# Fitting a nanobody to MoaD

The target is MoaD, a molybdopterin synthase subunit from Alphaproteobacteria: MKVKFHTWLKTKTGCAEEDIDRPADVRTIADLTGFLAERHAEAAPLFAMPQALRYVIDRRYVDADHELSPSDVVEIYPPVTGG

The starting nanobody is: EVQLVESGGGLVQPGGSLRLSCAASGFTDFEYGFIHWVRRAPGKGEELVARIFPYDGRTYYADSVKGRFTISADISKNTAYLQMNSLRVEDTAVYYCARLKRGSRSYYYSSSNFHWGQGTLVTVSS

The predicted pose of the binder on its target:
Amino acid sequence: MKVKFHTWLKTKTGCAEEDIDRPADVRTIADLTGFLAERHAEAAPLFAMPQALRYVIDRRYVDADHELSPSDVVEIYPPVTGG
Amino acid sequence: EVQLVESGGGLVQPGGSLRLSCAASGFTDFEYGFIHWVRRAPGKGEELVARIFPYDGRTYYADSVKGRFTISADISKNTAYLQMNSLRVEDTAVYYCARLKRGSRSYYYSSSNFHWGQGTLVTVSS
């Protein structure tokens, strides 16, 4: 599967995208963000609050409970803020 | 240096209970990564039992242990726990705690991707 980091989130991760070879027990977006927190130390506080992020698969917004498919491309946006 | 130390294994009869502990040391960010309980039965590969993300308490349980096992974490002690109730003979295994290494590109269980403890033996037998 592939993950894309948008706007200022990619500054925190140090990359705009990455390919991930995920095991079958990474079933939801919330599962994935737990692993991304371990992988990306500067972004870890953001991934620790998966409800604060926005997720897009196939051009549609999905929530953190969304079940992943092996070929998914997950686009992740930081929180919508006025700051 | 990071270290994981399991304890609490032993011999118990079917229907009994055990509580396993995983003491973590050397982590600066204990709460921002899953702690996994993984077991190996004789002649079998690794099986994920449960995992917890200590910061917010989100969990995952294998179907084989749901309703019987409870994982928890105490951030102040850098420790995760596995409460195992209603134990069955099929639960007999060496139980390991594990944590993904920073920068791993794969989430598959292996010594190259995960820090592992030494394991603790759980034997369920009458």
């Amino acid at each position: 599967m592939k993950v894309k980091f948008h706007t200022w989130l990619k500054t925190k991760t140090g990359c705009a995208e990455e390919d991930i070879d995920r095991p079958a027990d990474v079933r939801t977006i919330a599962d994935l963000t737990g692993f991304l927190a371990e992988r990306h130390a500067e972004a870890a506080p953001l991934f620790a609050m998966p409800q604060a992020l926005r997720y897009v698969i196939d051009r549609r917004y999905v929530d953190a409970d969304h079940e992943l498919s092996p070929s998914d491309v997950v686009e992740i946006y930081p929180p919508v803020t006025g700051g | 240096e990071v270290q994981l130390v399991e304890s609490g294994g032993g011999l118990v009869q079917p229907g009994g209970s055990l509580r396993l502990s995983c003491a973590a040391s050397g982590f600066t960010d204990f709460e921002y990564g899953f702690i996994h309980w993984v077991r190996r039965a004789p002649g079998k590969g690794e099986e994920l039992v449960a995992r917890i993300f200590p910061y917010d308490g989100r969990t995952y349980y294998a179907d084989s242990v749901k309703g019987r096992f409870t994982i928890s974490a105490d951030i102040s002690k850098n420790t995760a726990y596995l409460q195992m109730n209603s134990l069955r003979v099929e639960d007999t295994a060496v139980y390991y705690c594990a944590r993904l290494k920073r920068g791993s590109r794969s989430y598959y269980y292996s010594s190259s991707n995960f820090h592992w403890g030494q394991g603790t033996l759980v034997t369920v037998s009458s």

The site centers on a target helix carrying Asp31, Gly34, Phe35, Glu38 and Arg39. On one side lies a loop with Pro23 and Asp25, and on the other a small nonpolar patch around Ala48. Numbering runs sequentially along each chain, without an antibody scheme.

All structures and outcomes here are computed predictions, untested by experiment. Each candidate mutates the best nanobody so far, the incumbent, and is compared with it.

## CDR3 and its neighbors along the helix

Q: Binder Ser106 only grazes target Asp21. What does Ser106Lys do?

A: Computed binding goes down. Lysine might seem a natural partner for aspartate, but no reliable bound structure emerges, so contacts cannot explain the loss.

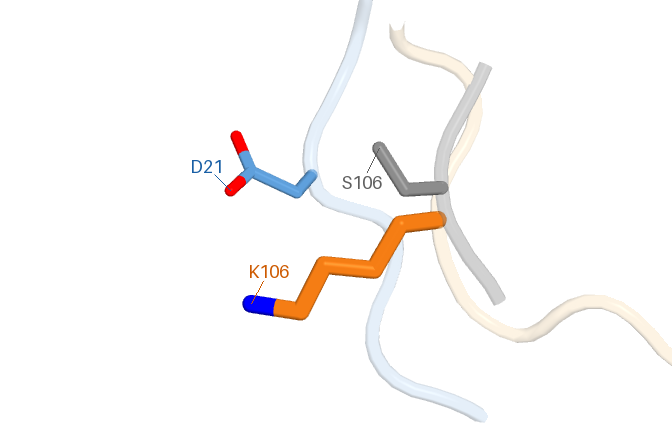
Ser106Lys beside target Asp21, with the old side chain gray, the new one orange and target residues blue. Dashes in these pictures mark polar contacts in a single prediction; a bond that most other predictions lack is treated as absent in the text.

Q: Binder Phe34 rests on target Asp31, Gly34 and Phe35, binder Arg99 pairs with target Glu38, and Ser106 sits at the margin. How does Phe34Leu/Arg99Leu/Ser106Arg fare?

A: It sends computed binding down, leaving the nanobody's placement uncertain. Losing an aromatic ring or a salt bridge could be responsible, but the mutations cannot be separated.

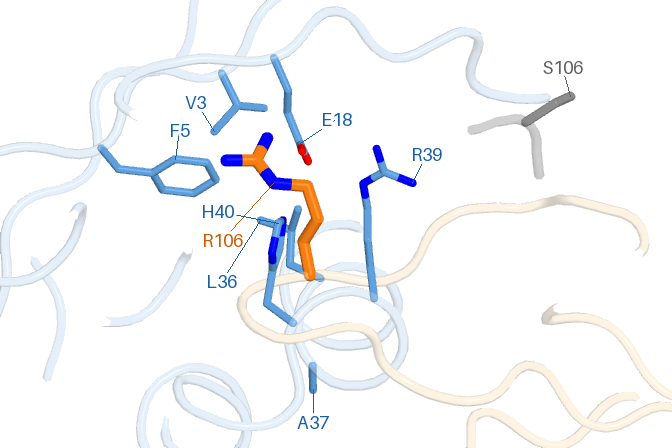
Ser106Arg, overlaid on the earlier pose, near target Glu18, Arg39 and His40.

Q: Binder Arg58 hydrogen-bonds to target Ala30, Thr33 and Ala48, and binder Gly103 to target Arg39. What if both change along with helix-facing Phe34, in Phe34Tyr/Arg58Gln/Gly103Lys?

A: Computed binding goes down, and the starting design stays. With no trustworthy complex to inspect, no single mutation can take the blame.

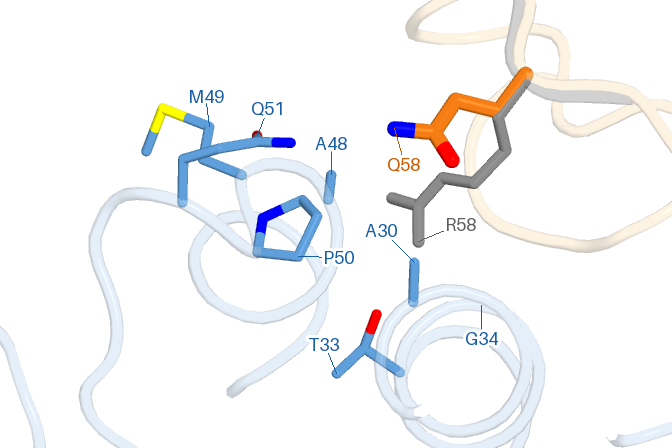
Arg58Gln, overlaid on the earlier pose, near target Ala30, Thr33 and Ala48.

## CDR2 and the alanine patch

Q: Binder Tyr55 leans on target Ala48. What happens when Tyr55Phe removes its hydroxyl?

A: Computed binding goes up, making this candidate the incumbent. The ring still meets Ala48, although binder Tyr32 loses contact with target Pro45. A less polar ring may better suit alanine's methyl group.

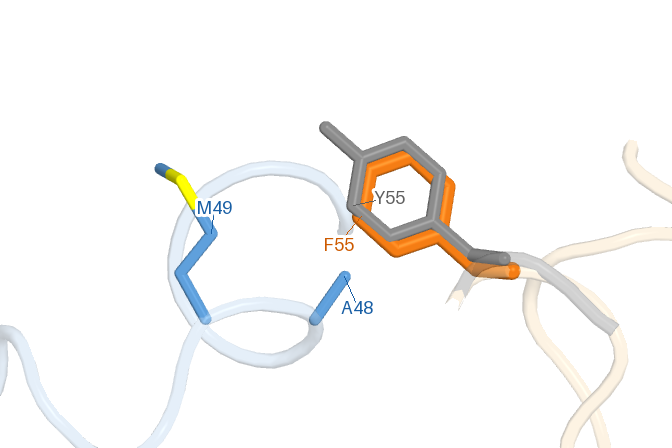
Tyr55Phe with target Ala48 and Met49.

Q: Binder Phe53 covers target Gly34, Ala37 and Ala48. What comes of Phe53Leu?

A: Computed binding goes down sharply, and no dependable pose is found. Glycine and alanine leave a shallow surface, which a flat ring probably covers better than branched leucine.

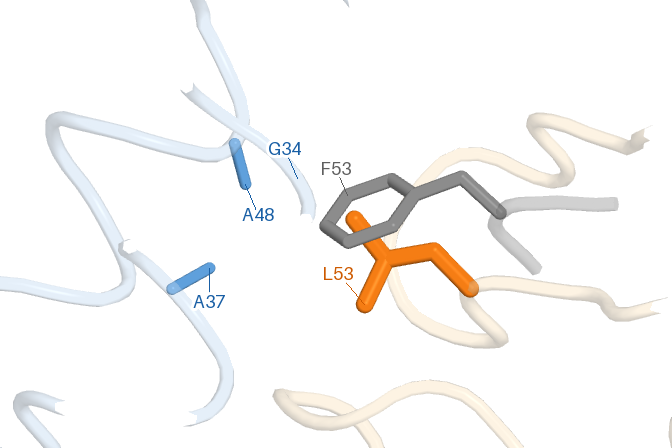
Phe53Leu with target Gly34, Ala37 and Ala48.

## The central helix and adjoining loop

Q: Binder Phe34 lies on the helix, Leu100 touches target Glu38, and binder Tyr107 spans target Ile20, Pro23, Val26, Phe35 and Arg39. What does Phe34Tyr/Leu100Arg/Tyr107Ile do?

A: Computed binding goes up, and all three mutations carry forward. Tyr34 hydrogen-bonds to the target's Asp31 backbone and gains a backbone hydrogen bond with Glu38. Arg100 lies against target Phe35 and takes over the Glu38 salt bridge from binder Arg99. Ile107 covers a smaller area, target Asp21 and Pro23. The new polar contacts plausibly help, though this candidate alone cannot assign credit.

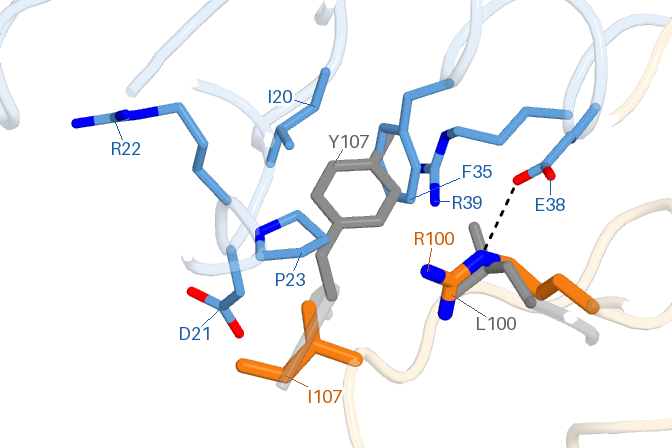
Tyr107Ile and Leu100Arg near target Asp21, Pro23, Phe35 and Glu38.

Q: Binder Ser104 makes a backbone hydrogen bond to target Arg39. How does Ser104Ala compare?

A: Computed binding goes far down, with no convincing placement. Alanine retains the same backbone groups, so that contact does not explain it. Perhaps serine's hydroxyl helps shape CDR3.

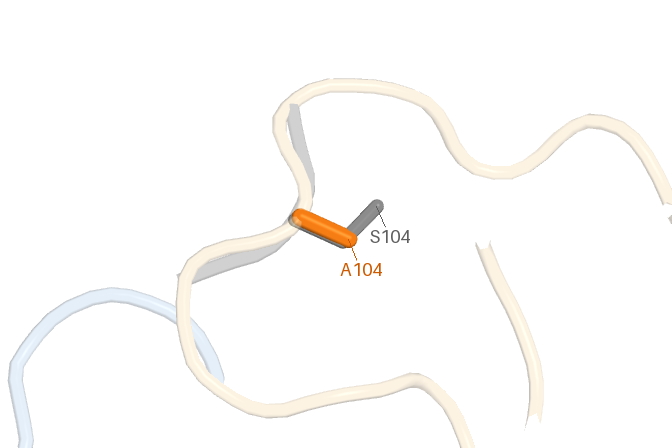
Ser104Ala, overlaid on the earlier pose, with no target residue close enough to draw.

Q: Binder Arg51 bridges target Asp25 and Asp31, while binder Gly103 bonds to the target's Glu38 backbone and binder Ile107 meets the target's Asp21 and Pro23. What about Arg51Gln/Gly103Tyr/Ile107Pro?

A: Down goes computed binding, steeply, and the complex is too uncertain to read. Lost charge, lost glycine flexibility or proline's rigidity could each contribute.

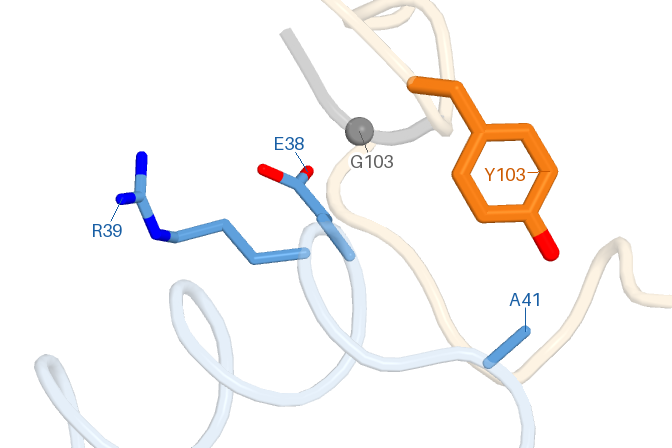
Gly103Tyr, overlaid on the earlier pose, near target Glu38, Arg39 and Ala41.

Q: Binder Arg100 contacts target Phe35 and pairs with Glu38. What follows from the reversion Arg100Leu?

A: Computed binding goes down a long way. Leucine touches Glu38 but offers no charge and leaves Phe35. This suggests that arginine is a real contributor to the incumbent.

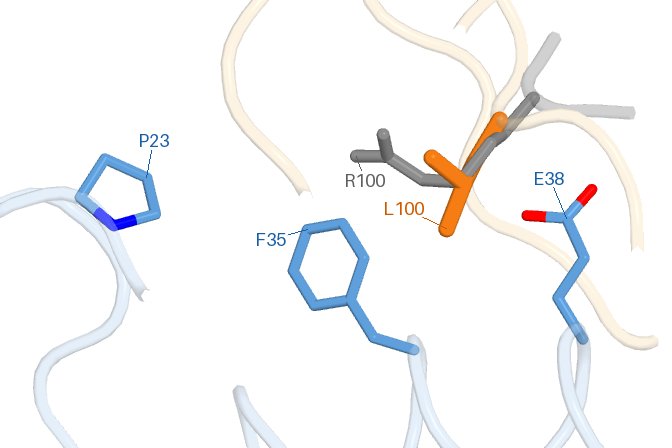
Arg100Leu with target Pro23, Phe35 and Glu38.

## Nonpolar and charged contacts in CDR2

Q: Binder Phe55 now sits against target Ala48 and Met49. What is the effect of Phe55Ile?

A: Computed binding goes down heavily. Isoleucine hardly reaches Ala48 and loses Met49. Both tyrosine and phenylalanine make solid contact here, so reach and shape seem to matter alongside hydrophobicity.

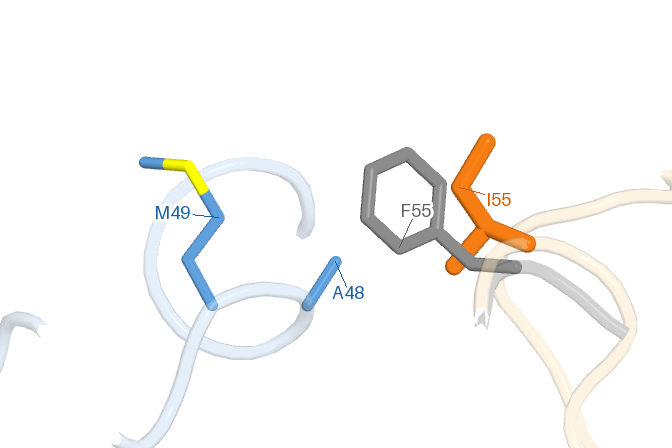
Phe55Ile with target Ala48 and Met49.

Q: Binder Arg51 pairs with target Asp25 and Asp31 and hydrogen-bonds to the Asp25 backbone. How does Arg51Lys do?

A: Although the charge is kept, computed binding goes far down. Lysine pairs only with Asp25 and loses the backbone bond, while binder Tyr34 loses its bond to target Asp31. Arginine's broad guanidinium group can probably serve both acids in a way that lysine's single amine cannot.

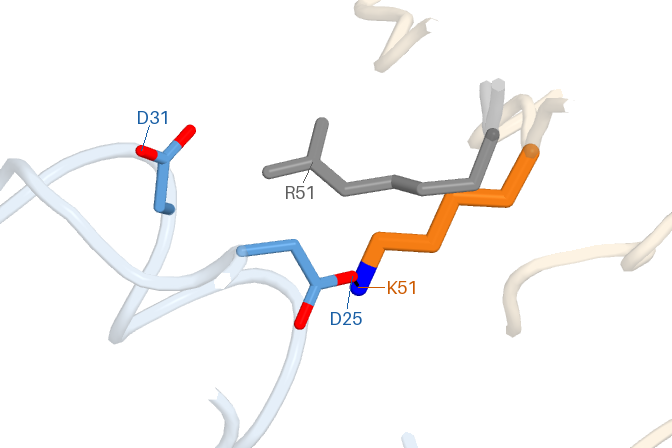
Arg51Lys with target Asp25 and Asp31.

## Around target Glu38 and Arg39

Q: Binder Arg105 lies against target Arg39, positive beside positive. What does Arg105Leu bring?

A: Computed binding goes down. Leucine still touches Arg39 and removes the apparent repulsion, so the contacts leave this result unexplained.

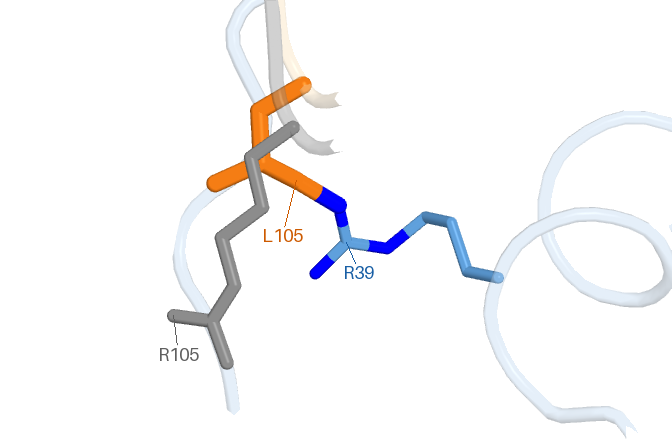
Arg105Leu with target Arg39.

Q: Binder Tyr34 bonds to the target's Asp31 backbone and lies across its Gly34, Phe35 and Glu38. What happens with Tyr34Phe?

A: The mutation drives computed binding sharply down. Phenylalanine keeps the Gly34 and Glu38 contacts but loses Phe35 and the Asp31 bond. The hydroxyl likely anchors this ring, in contrast to binder position 55, where it had no hydrogen-bond partner on the target.

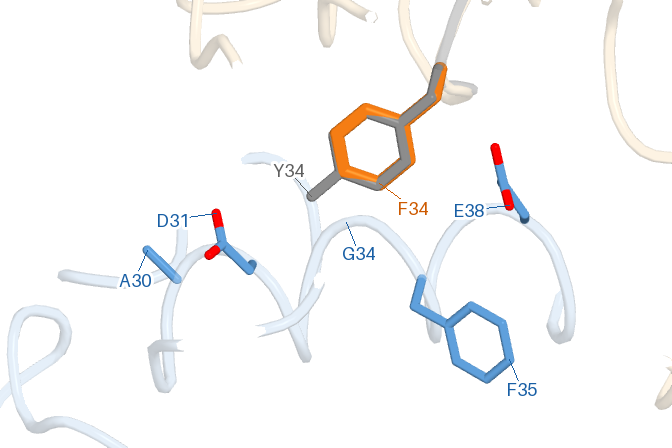
Tyr34Phe with target Asp31, Gly34, Phe35 and Glu38.

Q: Binder Arg100 reaches target Phe35 and Glu38. How does the polar replacement Arg100Asn fare?

A: Computed binding goes down by a wide margin. Asparagine manages only a backbone hydrogen bond to Glu38. Binder Arg99 resumes its salt bridge there without making up the loss. As with leucine, the likely lesson is that position 100 needs length and charge.

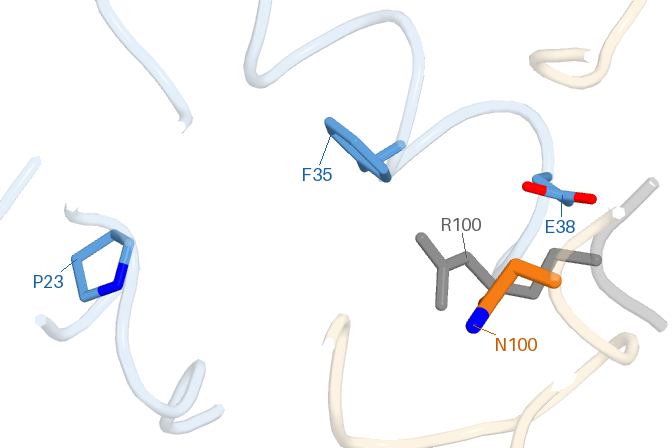
Arg100Asn with target Pro23, Phe35 and Glu38.

Q: Binder Tyr34, Arg100 and Arg105 engage target Asp31, Glu38 and Arg39, respectively. What does Tyr34Phe/Arg100Leu/Arg105Tyr yield?

A: Computed binding goes far down, with no credible bound arrangement. The first two mutations are each costly alone, so little can be concluded about Tyr105.

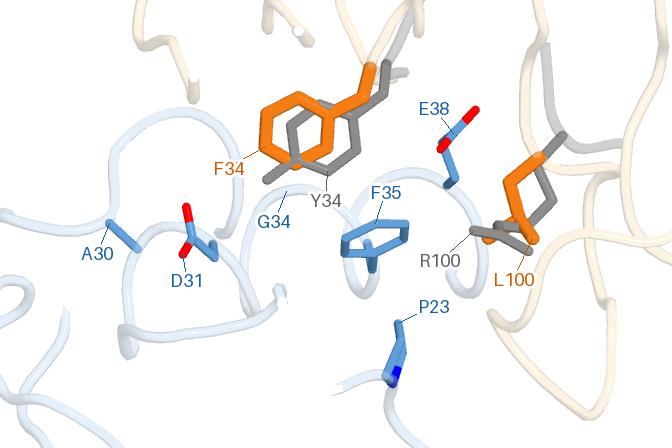
Tyr34Phe and Arg100Leu near target Asp31, Phe35 and Glu38.

## The rim by target Ala48

Q: Binder Asp56 just brushes target Ala48 and Pro50. What does Asp56Asn do?

A: Computed binding goes up, and Asn56 joins the incumbent. It hydrogen-bonds to the Ala48 backbone, probably because its amide can donate to a carbonyl where aspartate cannot. Binder Arg58 also trades its hydrogen bonds to target Ala30 and Thr33 for packing against Ala30 and a salt bridge with target Asp65, which may contribute. Binder Phe55 loses contact with target Met49.

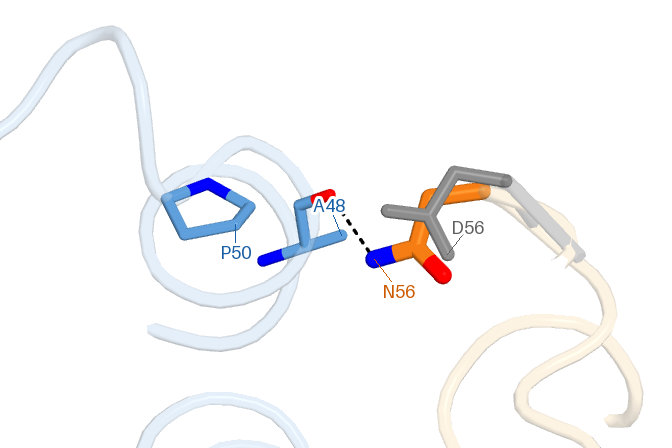
Asp56Asn with target Ala48 and Pro50.

## The whole interface

The best design carries Phe34Tyr/Tyr55Phe/Asp56Asn/Leu100Arg/Tyr107Ile. Its computed binding is far above the starting nanobody's, and its interface is predicted with confidence.

Its sequence is: EVQLVESGGGLVQPGGSLRLSCAASGFTDFEYGYIHWVRRAPGKGEELVARIFPFNGRTYYADSVKGRFTISADISKNTAYLQMNSLRVEDTAVYYCARRKRGSRSIYYSSSNFHWGQGTLVTVSS

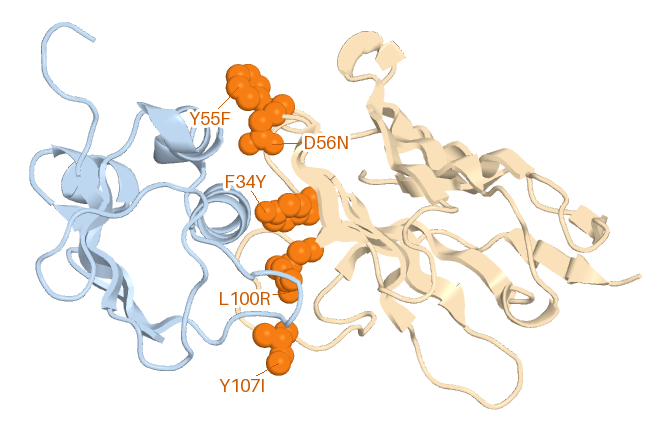
The final complex, with the target pale blue, the binder pale orange and the mutated side chains as orange spheres.

The predictions favor a binder that meets the target's acids with arginines: Arg51 for Asp25 and Asp31, and Arg100 for Glu38 and nearby Phe35. They favor aromatic rings over the target's small residues, with tyrosine at binder position 34, where a hydroxyl can reach the target backbone, and phenylalanine at 53 and 55. At binder position 56, they prefer a neutral hydrogen-bond donor. Binder Ile107 is compatible with this interface, but its own contribution is never isolated.

The binder changes to avoid often look conservative: lysine at 51, branched side chains at 53 or 55, phenylalanine at 34 and alanine at 104. Shorter, neutral residues at 100 also bring computed binding down. So do Ser106Lys and Arg105Leu, a warning against choosing a mutation from the nearest target charge alone.